# Shaping a minibinder for a winged helix-turn-helix domain

The surface this binder covers is made of helices bearing leucine, alanine, tryptophan and basic side chains, beside short strands and an aromatic loop. It belongs to a winged helix-turn-helix domain-containing protein from Desulfarculaceae, and the sequence may be just one domain of that protein.

Target sequence: MQDTERKEALKRLKQERKEAIKVNAALANQQKKDLGRIKERLAQGPATTLEVAQDLGMPPKEALWYLAAMRKYGMVMEAAKSGDYFTYELVPQDSAAC

Starting binder, 93 residues: SEELEELLGLYSEEEIEAIKELMELFEEIEVRFKKLLKKAKGKKGKYLKIYMRVFYEIKSEFESDVKNGQFTLEIKEEVLVSLEELQRFLRRF

The two are predicted to dock like this:
């Protein structure tokens, strides 16, 4: 009885997980929009993670992740600290390599 | 422990290894946060507490994902990116 109920619960979780793994591309489109918003904000000047989150109205953990990913892939870099806290700034675009 | 064993049965061997790796990293970063917070004063302490709150939100979401069978290797990479950035922050704090 209890063993059967646990097995049914576990089976239900496996089904839900299988369906969740097939998450569509909508998340990628939102990430592109968010990246664009962050680039636009940093074009106005350097910002901390918390400033980006506040200015764009996004959760701080999302801003942290975006900035970390952007830094890892060379889109932003660490700038001079704002007091005791470091800021991010855009890496200059190389398309005008005059 | 029996609940944990049944939940881990939802995951591949590679996913289980990733979960263990992340659990170790979460513990390491948490220790570092607590150590720095004991020494931090004034504005540094306030700023550190804000980042520590973000860390716990990431940890809570990870634990929920694992418990609900939602953890994937894609989530591992996402979490690692965030945690590595927090480590960089703490290293320079």
């Amino acid at each position: 009885m209890q063993d059967t109920e646990r097995k049914e619960a576990l089976k239900r979780l496996k089904q839900e997980r299988k369906e969740a793994i097939k998450v569509n591309a909508a998340l990628a489109n939102q990430q592109k929009k968010d990246l664009g918003r962050i680039k636009e904000r940093l074009a106005q000047g350097p910002a901390t993670t918390l400033e980006v989150a506040q200015d764009l109205g996004m959760p701080p953990k999302e801003a942290l992740w975006y900035l970390a990913a952007m830094r890892k892939y060379g889109m932003v870099m660490e700038a001079a600290k704002s007091g005791d806290y470091f800021t991010y700034e855009l890496v200059p675009q190389d398309s005008a390599a005059c | 422990s029996e609940e944990l064993e049944e939940l881990l049965g939802l995951y591949s061997e590679e996913e289980i290894e990733a979960i263990k790796e992340l659990m170790e990293l979460f513990e390491e970063i948490e220790v570092r946060f607590k150590k720095l917070l004991k020494k931090a004063k004034g504005k540094k302490g306030k700023y550190l507490k804000i980042y520590m709150r973000v860390f716990y939100e990431i940890k809570s979401e990870f634990e929920s994902d694992v418990k609900n069978g939602q953890f994937t290797l894609e989530i591992k990479e996402e979490v690692l990116v965030s945690l590595e950035e927090l480590q960089r922050f703490l290293r320079r704090f």

Structures and outcomes here are computed rather than measured, so every statement about binding is a prediction from a modeled interface.

The binder's helix 3 lies over target Leu50, Lys61 and Tyr85, while its helix 4 runs from target Trp65 and Ala68 toward Phe86. Each mutant is made from, and compared with, the best design so far, called the parent. All substitutions are in the binder.

## Helix 4 on the target's helical face

What does Val81Thr do in helix 4? It is predicted to stabilize the complex. Valine packs against target Trp65, Ala68 and Ala69. Threonine, similar in shape, gives up Ala69 but keeps the others and hydrogen-bonds to target Lys72. A small branched residue with a hydroxyl seems to suit this boundary between nonpolar and charged surface. The mutant becomes the parent.

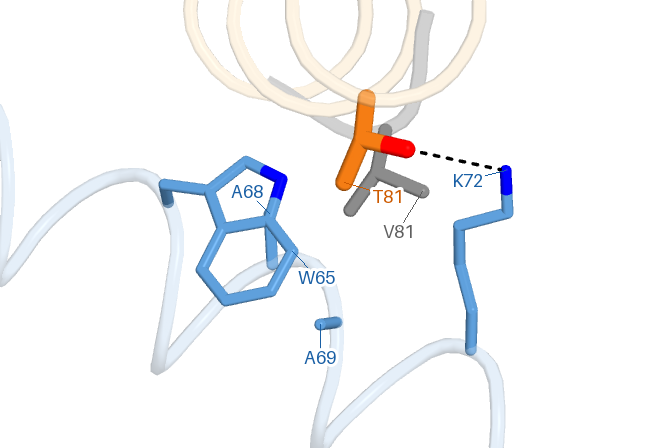
Val81Thr beside target Trp65, Ala68, Ala69 and Lys72, with the old side chain gray, the new one orange and target residues blue. Each close-up shows one of several predicted models, with close polar atoms joined by dashes; only those that persist from model to model count as bonds in the text.

How do Glu85Met and Arg88Gln fare together along the same helix? The mutant is expected to be a far weaker binder, and it cannot be placed on the target with confidence. In the parent, binder Glu85 rests on target Leu64 and Ala68, forms a salt bridge with Arg71 and hydrogen-bonds to Tyr88. Binder Arg88 pairs with target Glu78 and lies against the like-charged Arg71. Neither replacement can form a salt bridge, which may explain the loss, though their effects cannot be separated here. The parent stays.

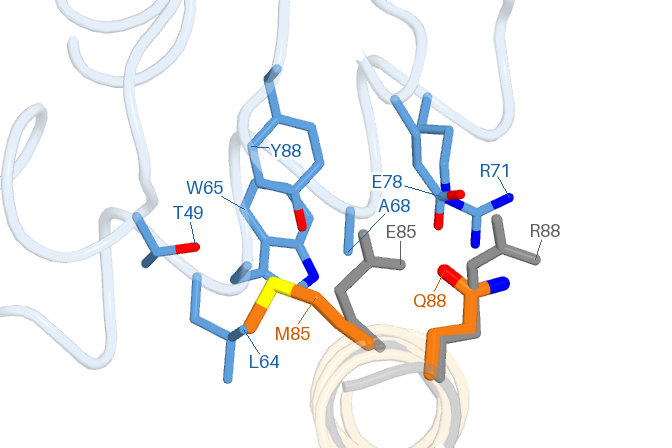
Glu85Met and Arg88Gln laid onto the parent's pose, near target Leu64, Ala68, Arg71, Glu78 and Tyr88.

## Where helices 3 and 4 meet the target

What follows from Tyr51Asn in helix 3? Predicted binding is greatly reduced, and the substitution is dropped. The tyrosine covers target Leu50, whereas the short, polar asparagine makes no lasting contact with the target. Binder Val54 picks up target Pro60, but this apparently cannot replace a broad ring lying on a leucine.

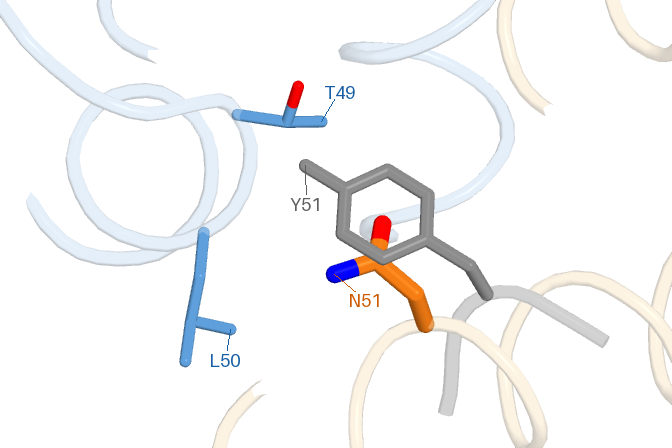
Tyr51Asn near target Thr49 and Leu50.

Back in helix 4, what is the effect of Thr81Pro? This mutant is a poorer predicted binder, so threonine stays. Proline only grazes target Trp65, Ala68 and Lys72, and has no hydroxyl for the hydrogen bond. It also lacks the backbone NH that a helix normally uses. Those losses seem to outweigh new contacts from binder Leu10, Val54 and Ser82 to target Lys14, Pro60 and Leu64, respectively.

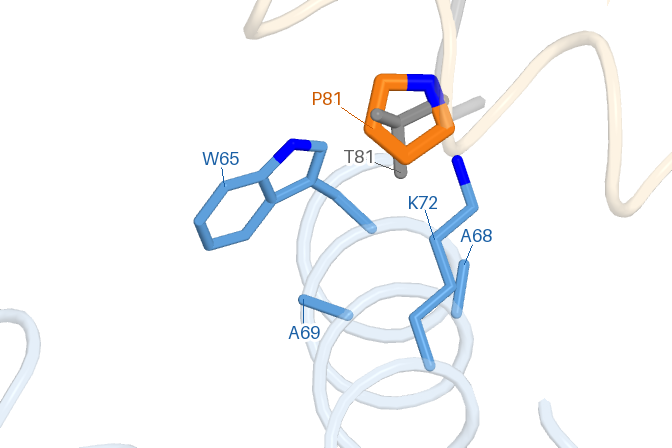
Thr81Pro with target Trp65, Ala68, Ala69 and Lys72.

Does Val54Ile, which adds a carbon in helix 3, make a difference? Predicted binding is essentially unchanged, and the parent is retained. Valine packs on target Lys61, and isoleucine reaches Pro60 as well. Meanwhile binder Tyr51 loses target Leu50, and binder Thr81 loses its hydrogen bond to target Lys72. The gain and losses may offset each other.

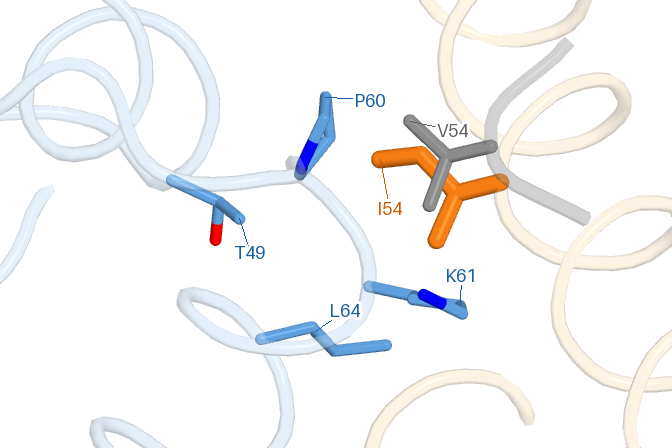
Val54Ile among target Thr49, Pro60, Lys61 and Leu64.

What happens with Tyr47Phe in helix 3 and Ser82Thr in helix 4? The pair is predicted to destabilize the complex and is set aside. Phenylalanine packs on target Tyr85 just as tyrosine does. Threonine settles against target Leu64, where serine only brushes Leu64 and Trp65. These contacts do not explain the decline, and neither substitution can be singled out.

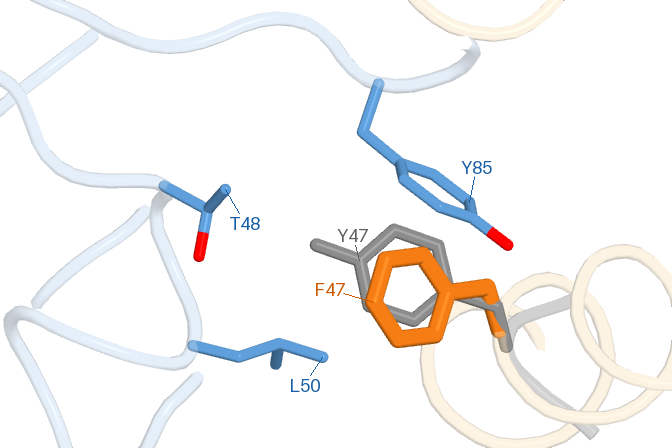
Tyr47Phe near target Thr48, Leu50 and Tyr85.

How does the charge reversal Glu78Lys play out in helix 4? The mutant is expected to be a stronger binder and takes over as parent. Both side chains lie on target Trp65, but a positive group can interact favorably with the electron-rich face of an indole ring, which may be the advantage. Elsewhere, binder Tyr51 gains target Thr49 and binder Val54 gains target Pro60, so the benefit need not be wholly local.

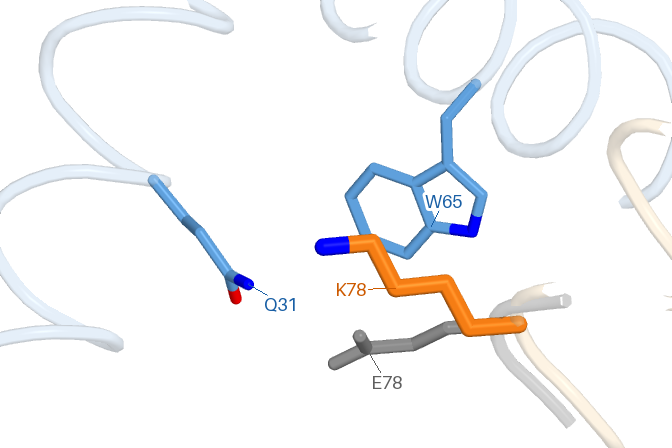
Glu78Lys with target Gln31 and Trp65.

## The loop around target Tyr85 and Phe86

What comes of replacing aromatic rings in helices 3 and 4 through Tyr47Ile and Phe89Ile? Predicted binding is improved, and both are carried forward. In this parent, binder Tyr47 packs on target Leu50, whereas Ile47 lies against target Tyr85. Binder Ile89 keeps the phenylalanine's contact with target Phe86.

The binder also shifts on the target: its Arg92 gains target Phe86, and its Arg88 loses the salt bridge to target Glu78. Smaller hydrophobic side chains may let it seat better against the loop, but the credit belongs to the pair.

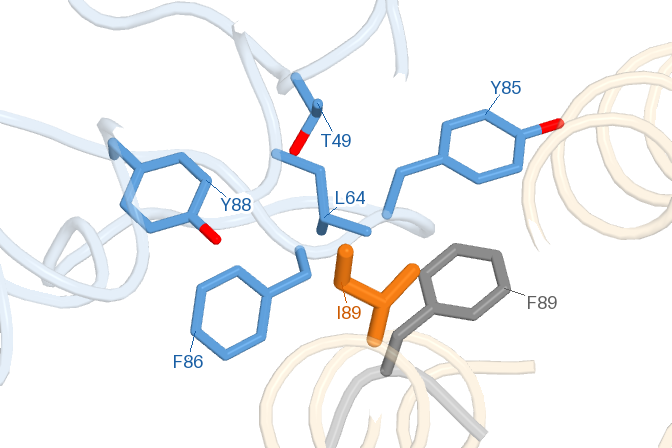
Phe89Ile among target Thr49, Leu64, Tyr85, Phe86 and Tyr88.

What if Arg88Ala trims a long side chain in helix 4 to a methyl group? The substitution is predicted to be harmless, with no clear gain, so arginine remains. Arginine packs against target Arg71 and Phe86, and alanine keeps only Phe86. Shedding the repulsion from Arg71 may balance the lost packing.

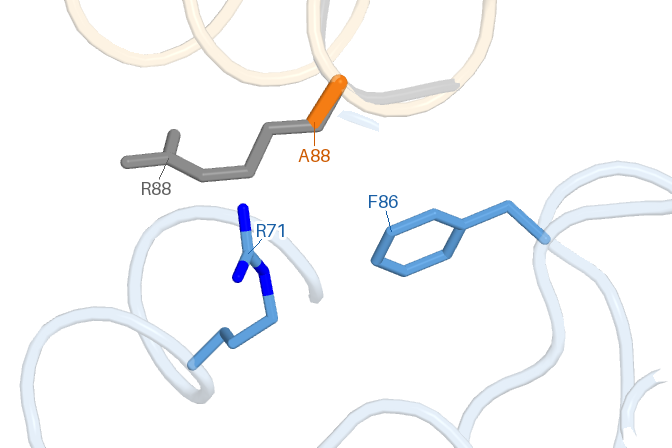
Arg88Ala near target Arg71 and Phe86, with the parent laid onto the mutant's pose.

A turn further along, how does Arg92Glu fare? It is predicted to be harmful and is not kept. The arginine forms a salt bridge with target Glu78, hydrogen-bonds to the backbone of Gly83 and packs on Tyr85 and Phe86. Of these, glutamate retains only Phe86. It finds a new salt bridge with target Lys81, but also brings negative charge close to target Glu78, a plausible source of the penalty.

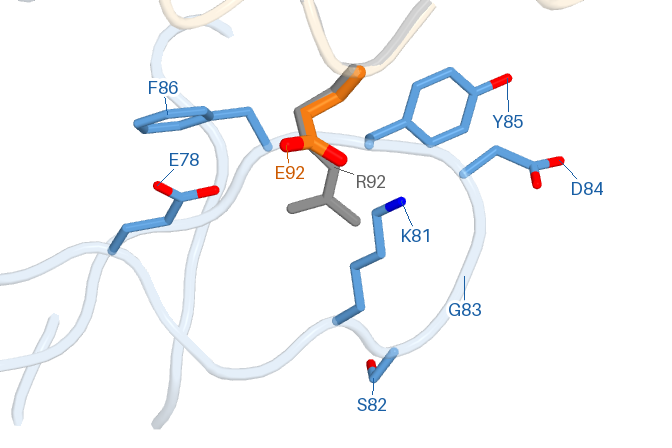
Arg92Glu beside target Glu78, Lys81, Gly83, Tyr85 and Phe86.

What is the result of combining Tyr51Thr with Arg88Gln? The mutant is a poorer predicted binder, leaving the parent in place. Tyrosine covers target Thr49 and Leu50, while threonine scarcely reaches Leu50. Glutamine has only glancing contact with the arginine's partners, target Arg71 and Phe86. Binder Glu6, Leu10 and Tyr11 gain contacts with target Arg6, Leu10 and Arg17, respectively, without making up the difference. The earlier single substitutions make the missing tyrosine the likelier cause, though this mutant does not isolate it.

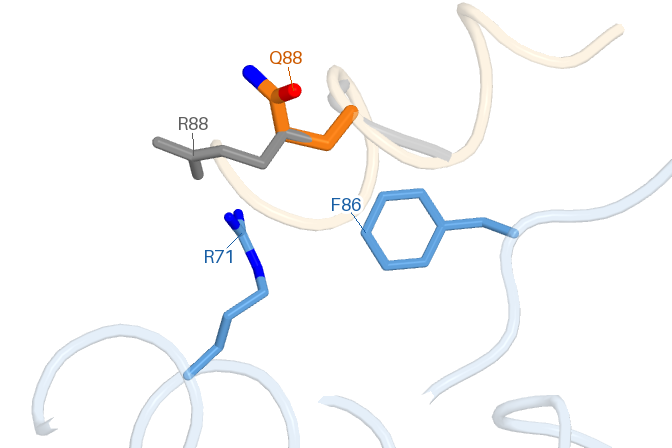
Arg88Gln near target Arg71 and Phe86, with the parent laid onto the mutant's pose.

## Around target Trp65 and Lys61

Do the conservative substitutions Glu57Asp in helix 3 and Lys78Arg in helix 4 matter? Together they leave predicted binding about where it was, and neither is adopted. Either acid at binder position 57 is only just in touch with target Lys61, and arginine lies on target Trp65 as lysine does.

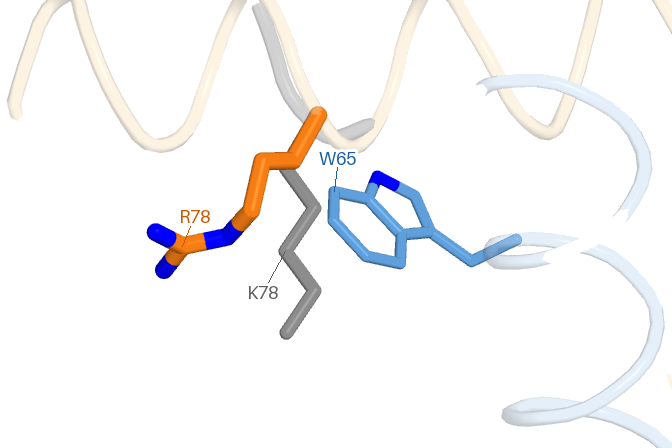
Lys78Arg, from the double mutant, with target Trp65.

And Lys78Arg alone? It is predicted to be neutral, so lysine stays. The packing on target Trp65 persists, which fits the idea that the ring suits a long, positive side chain of either kind.

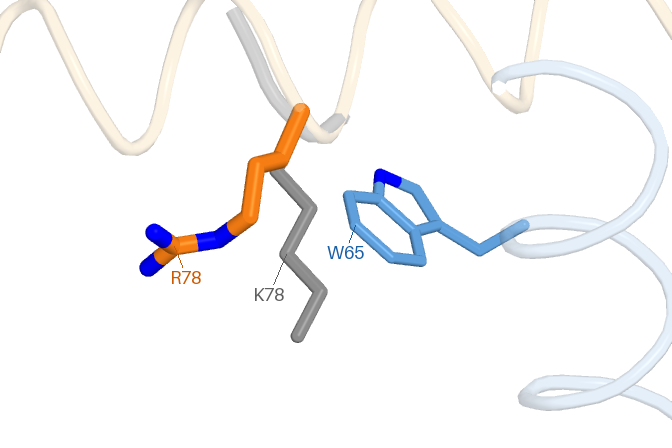
The single substitution Lys78Arg with target Trp65.

## Helix 4 beside target Phe86

What does a polar side chain do in Ile89Gln? It is predicted to destabilize the complex, and isoleucine is retained. Glutamine keeps the packing on target Phe86 and adds hydrogen bonds to target Thr49 and Tyr88. Those bonds may not repay the cost of taking an amide out of water, so this site appears to prefer a hydrophobic residue.

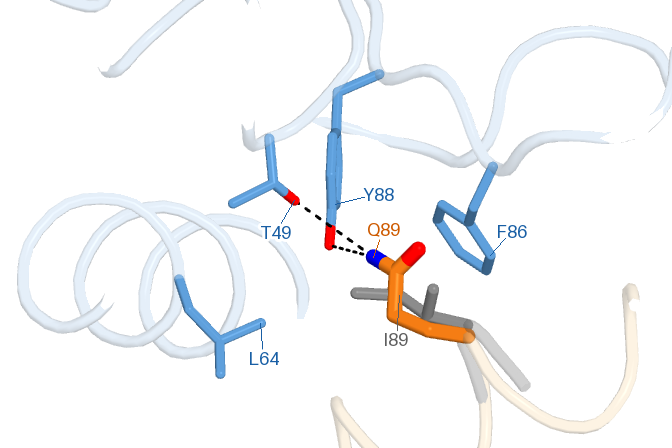
Ile89Gln among target Thr49, Leu64, Phe86 and Tyr88.

How does the small, uncharged replacement in Arg92Thr compare? Predicted binding is about the same, and the parent stands. Threonine keeps target Phe86 but gives up the salt bridge to Glu78, the hydrogen bond to Gly83 and the packing on Tyr85. Since these seem dispensable, the penalty for Arg92Glu more likely comes from the added negative charge than from the missing arginine.

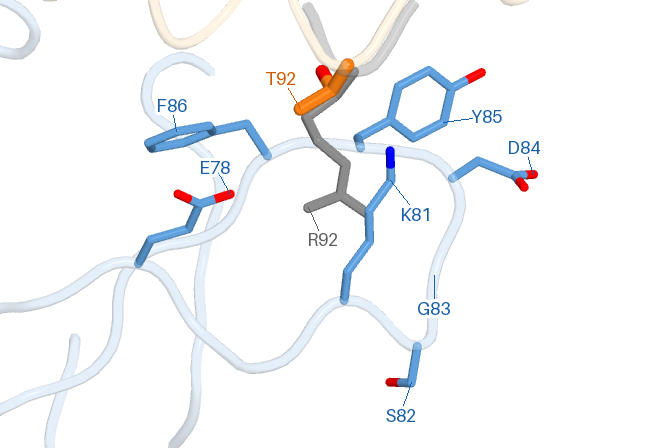
Arg92Thr beside target Glu78, Lys81, Gly83, Tyr85 and Phe86.

What about reversing a nearby charge with Arg88Glu? The mutant is expected to bind about as well as the parent and is not taken up. Glutamate might seem a natural partner for target Arg71, but it forms no salt bridge and only skims Arg71 and Phe86, where arginine packs. As with alanine, relief from repulsion may offset lost contact.

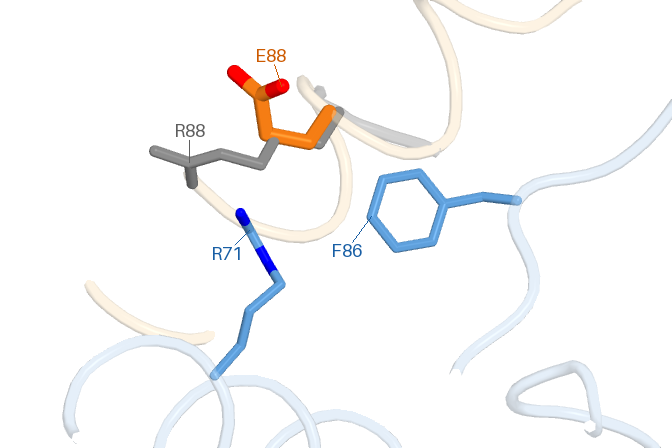
Arg88Glu near target Arg71 and Phe86.

## Helix 3 over target Leu50 and Pro60

What happens when Ile50Ala shrinks one side chain and Val54Ile enlarges another? The pair is predicted to be harmless but no help, so the parent is kept. Alanine still packs on target Leu50, and isoleucine covers target Pro60 and Lys61 as valine does. Both positions seem to allow some variation in size, although Ile50Ala is seen only in this combination.

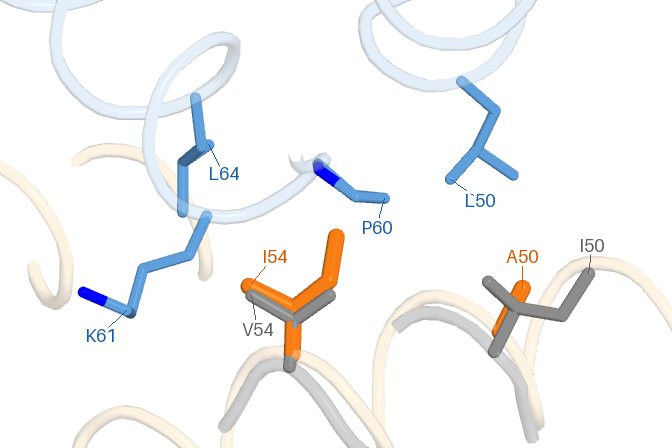
Ile50Ala and Val54Ile with target Leu50, Pro60, Lys61 and Leu64.

## What this target wants

The best design carries Tyr47Ile, Glu78Lys, Val81Thr and Phe89Ile. It is a far better predicted binder than the start, and its interface is modeled with confidence.

Final sequence: SEELEELLGLYSEEEIEAIKELMELFEEIEVRFKKLLKKAKGKKGKILKIYMRVFYEIKSEFESDVKNGQFTLEIKEKVLTSLEELQRILRRF

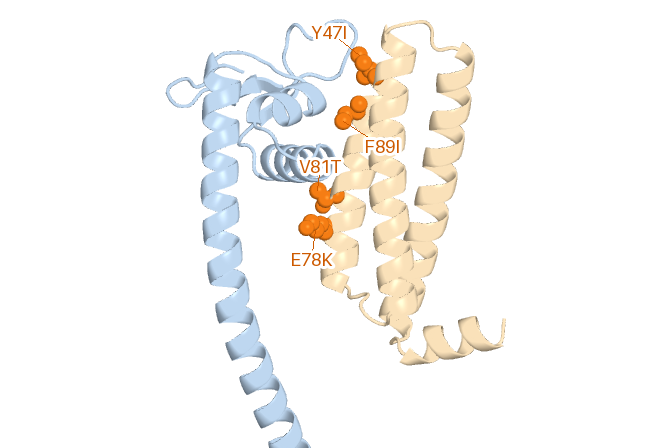
The final complex, with the target pale blue, the binder pale orange and side chains that differ from the start as orange spheres.

In the binder's helix 4, the predictions favor lysine or arginine at position 78 against target Trp65, and threonine at 81, packing on target Trp65 and Ala68 within reach of Lys72. They also support keeping binder Glu85, which links target Arg71 and Tyr88, although it is replaced only in a double mutant. Binder position 89 does best with a hydrophobic residue against target Phe86.

In helix 3, they favor the large ring of Tyr51 over target Thr49 and Leu50, and isoleucine at 47 against target Tyr85 when paired with Ile89. Binder position 54 accepts valine or isoleucine, while 88 tolerates alanine or glutamate and 92 tolerates threonine.

The predictions argue against small polar residues at binder position 51, proline at 81, glutamine at 89 and glutamate at 92, as well as the pairs Glu85Met with Arg88Gln and Tyr47Phe with Ser82Thr. Overall they favor covering the target's nonpolar patches, with polar and charged groups placed where a partner suits them.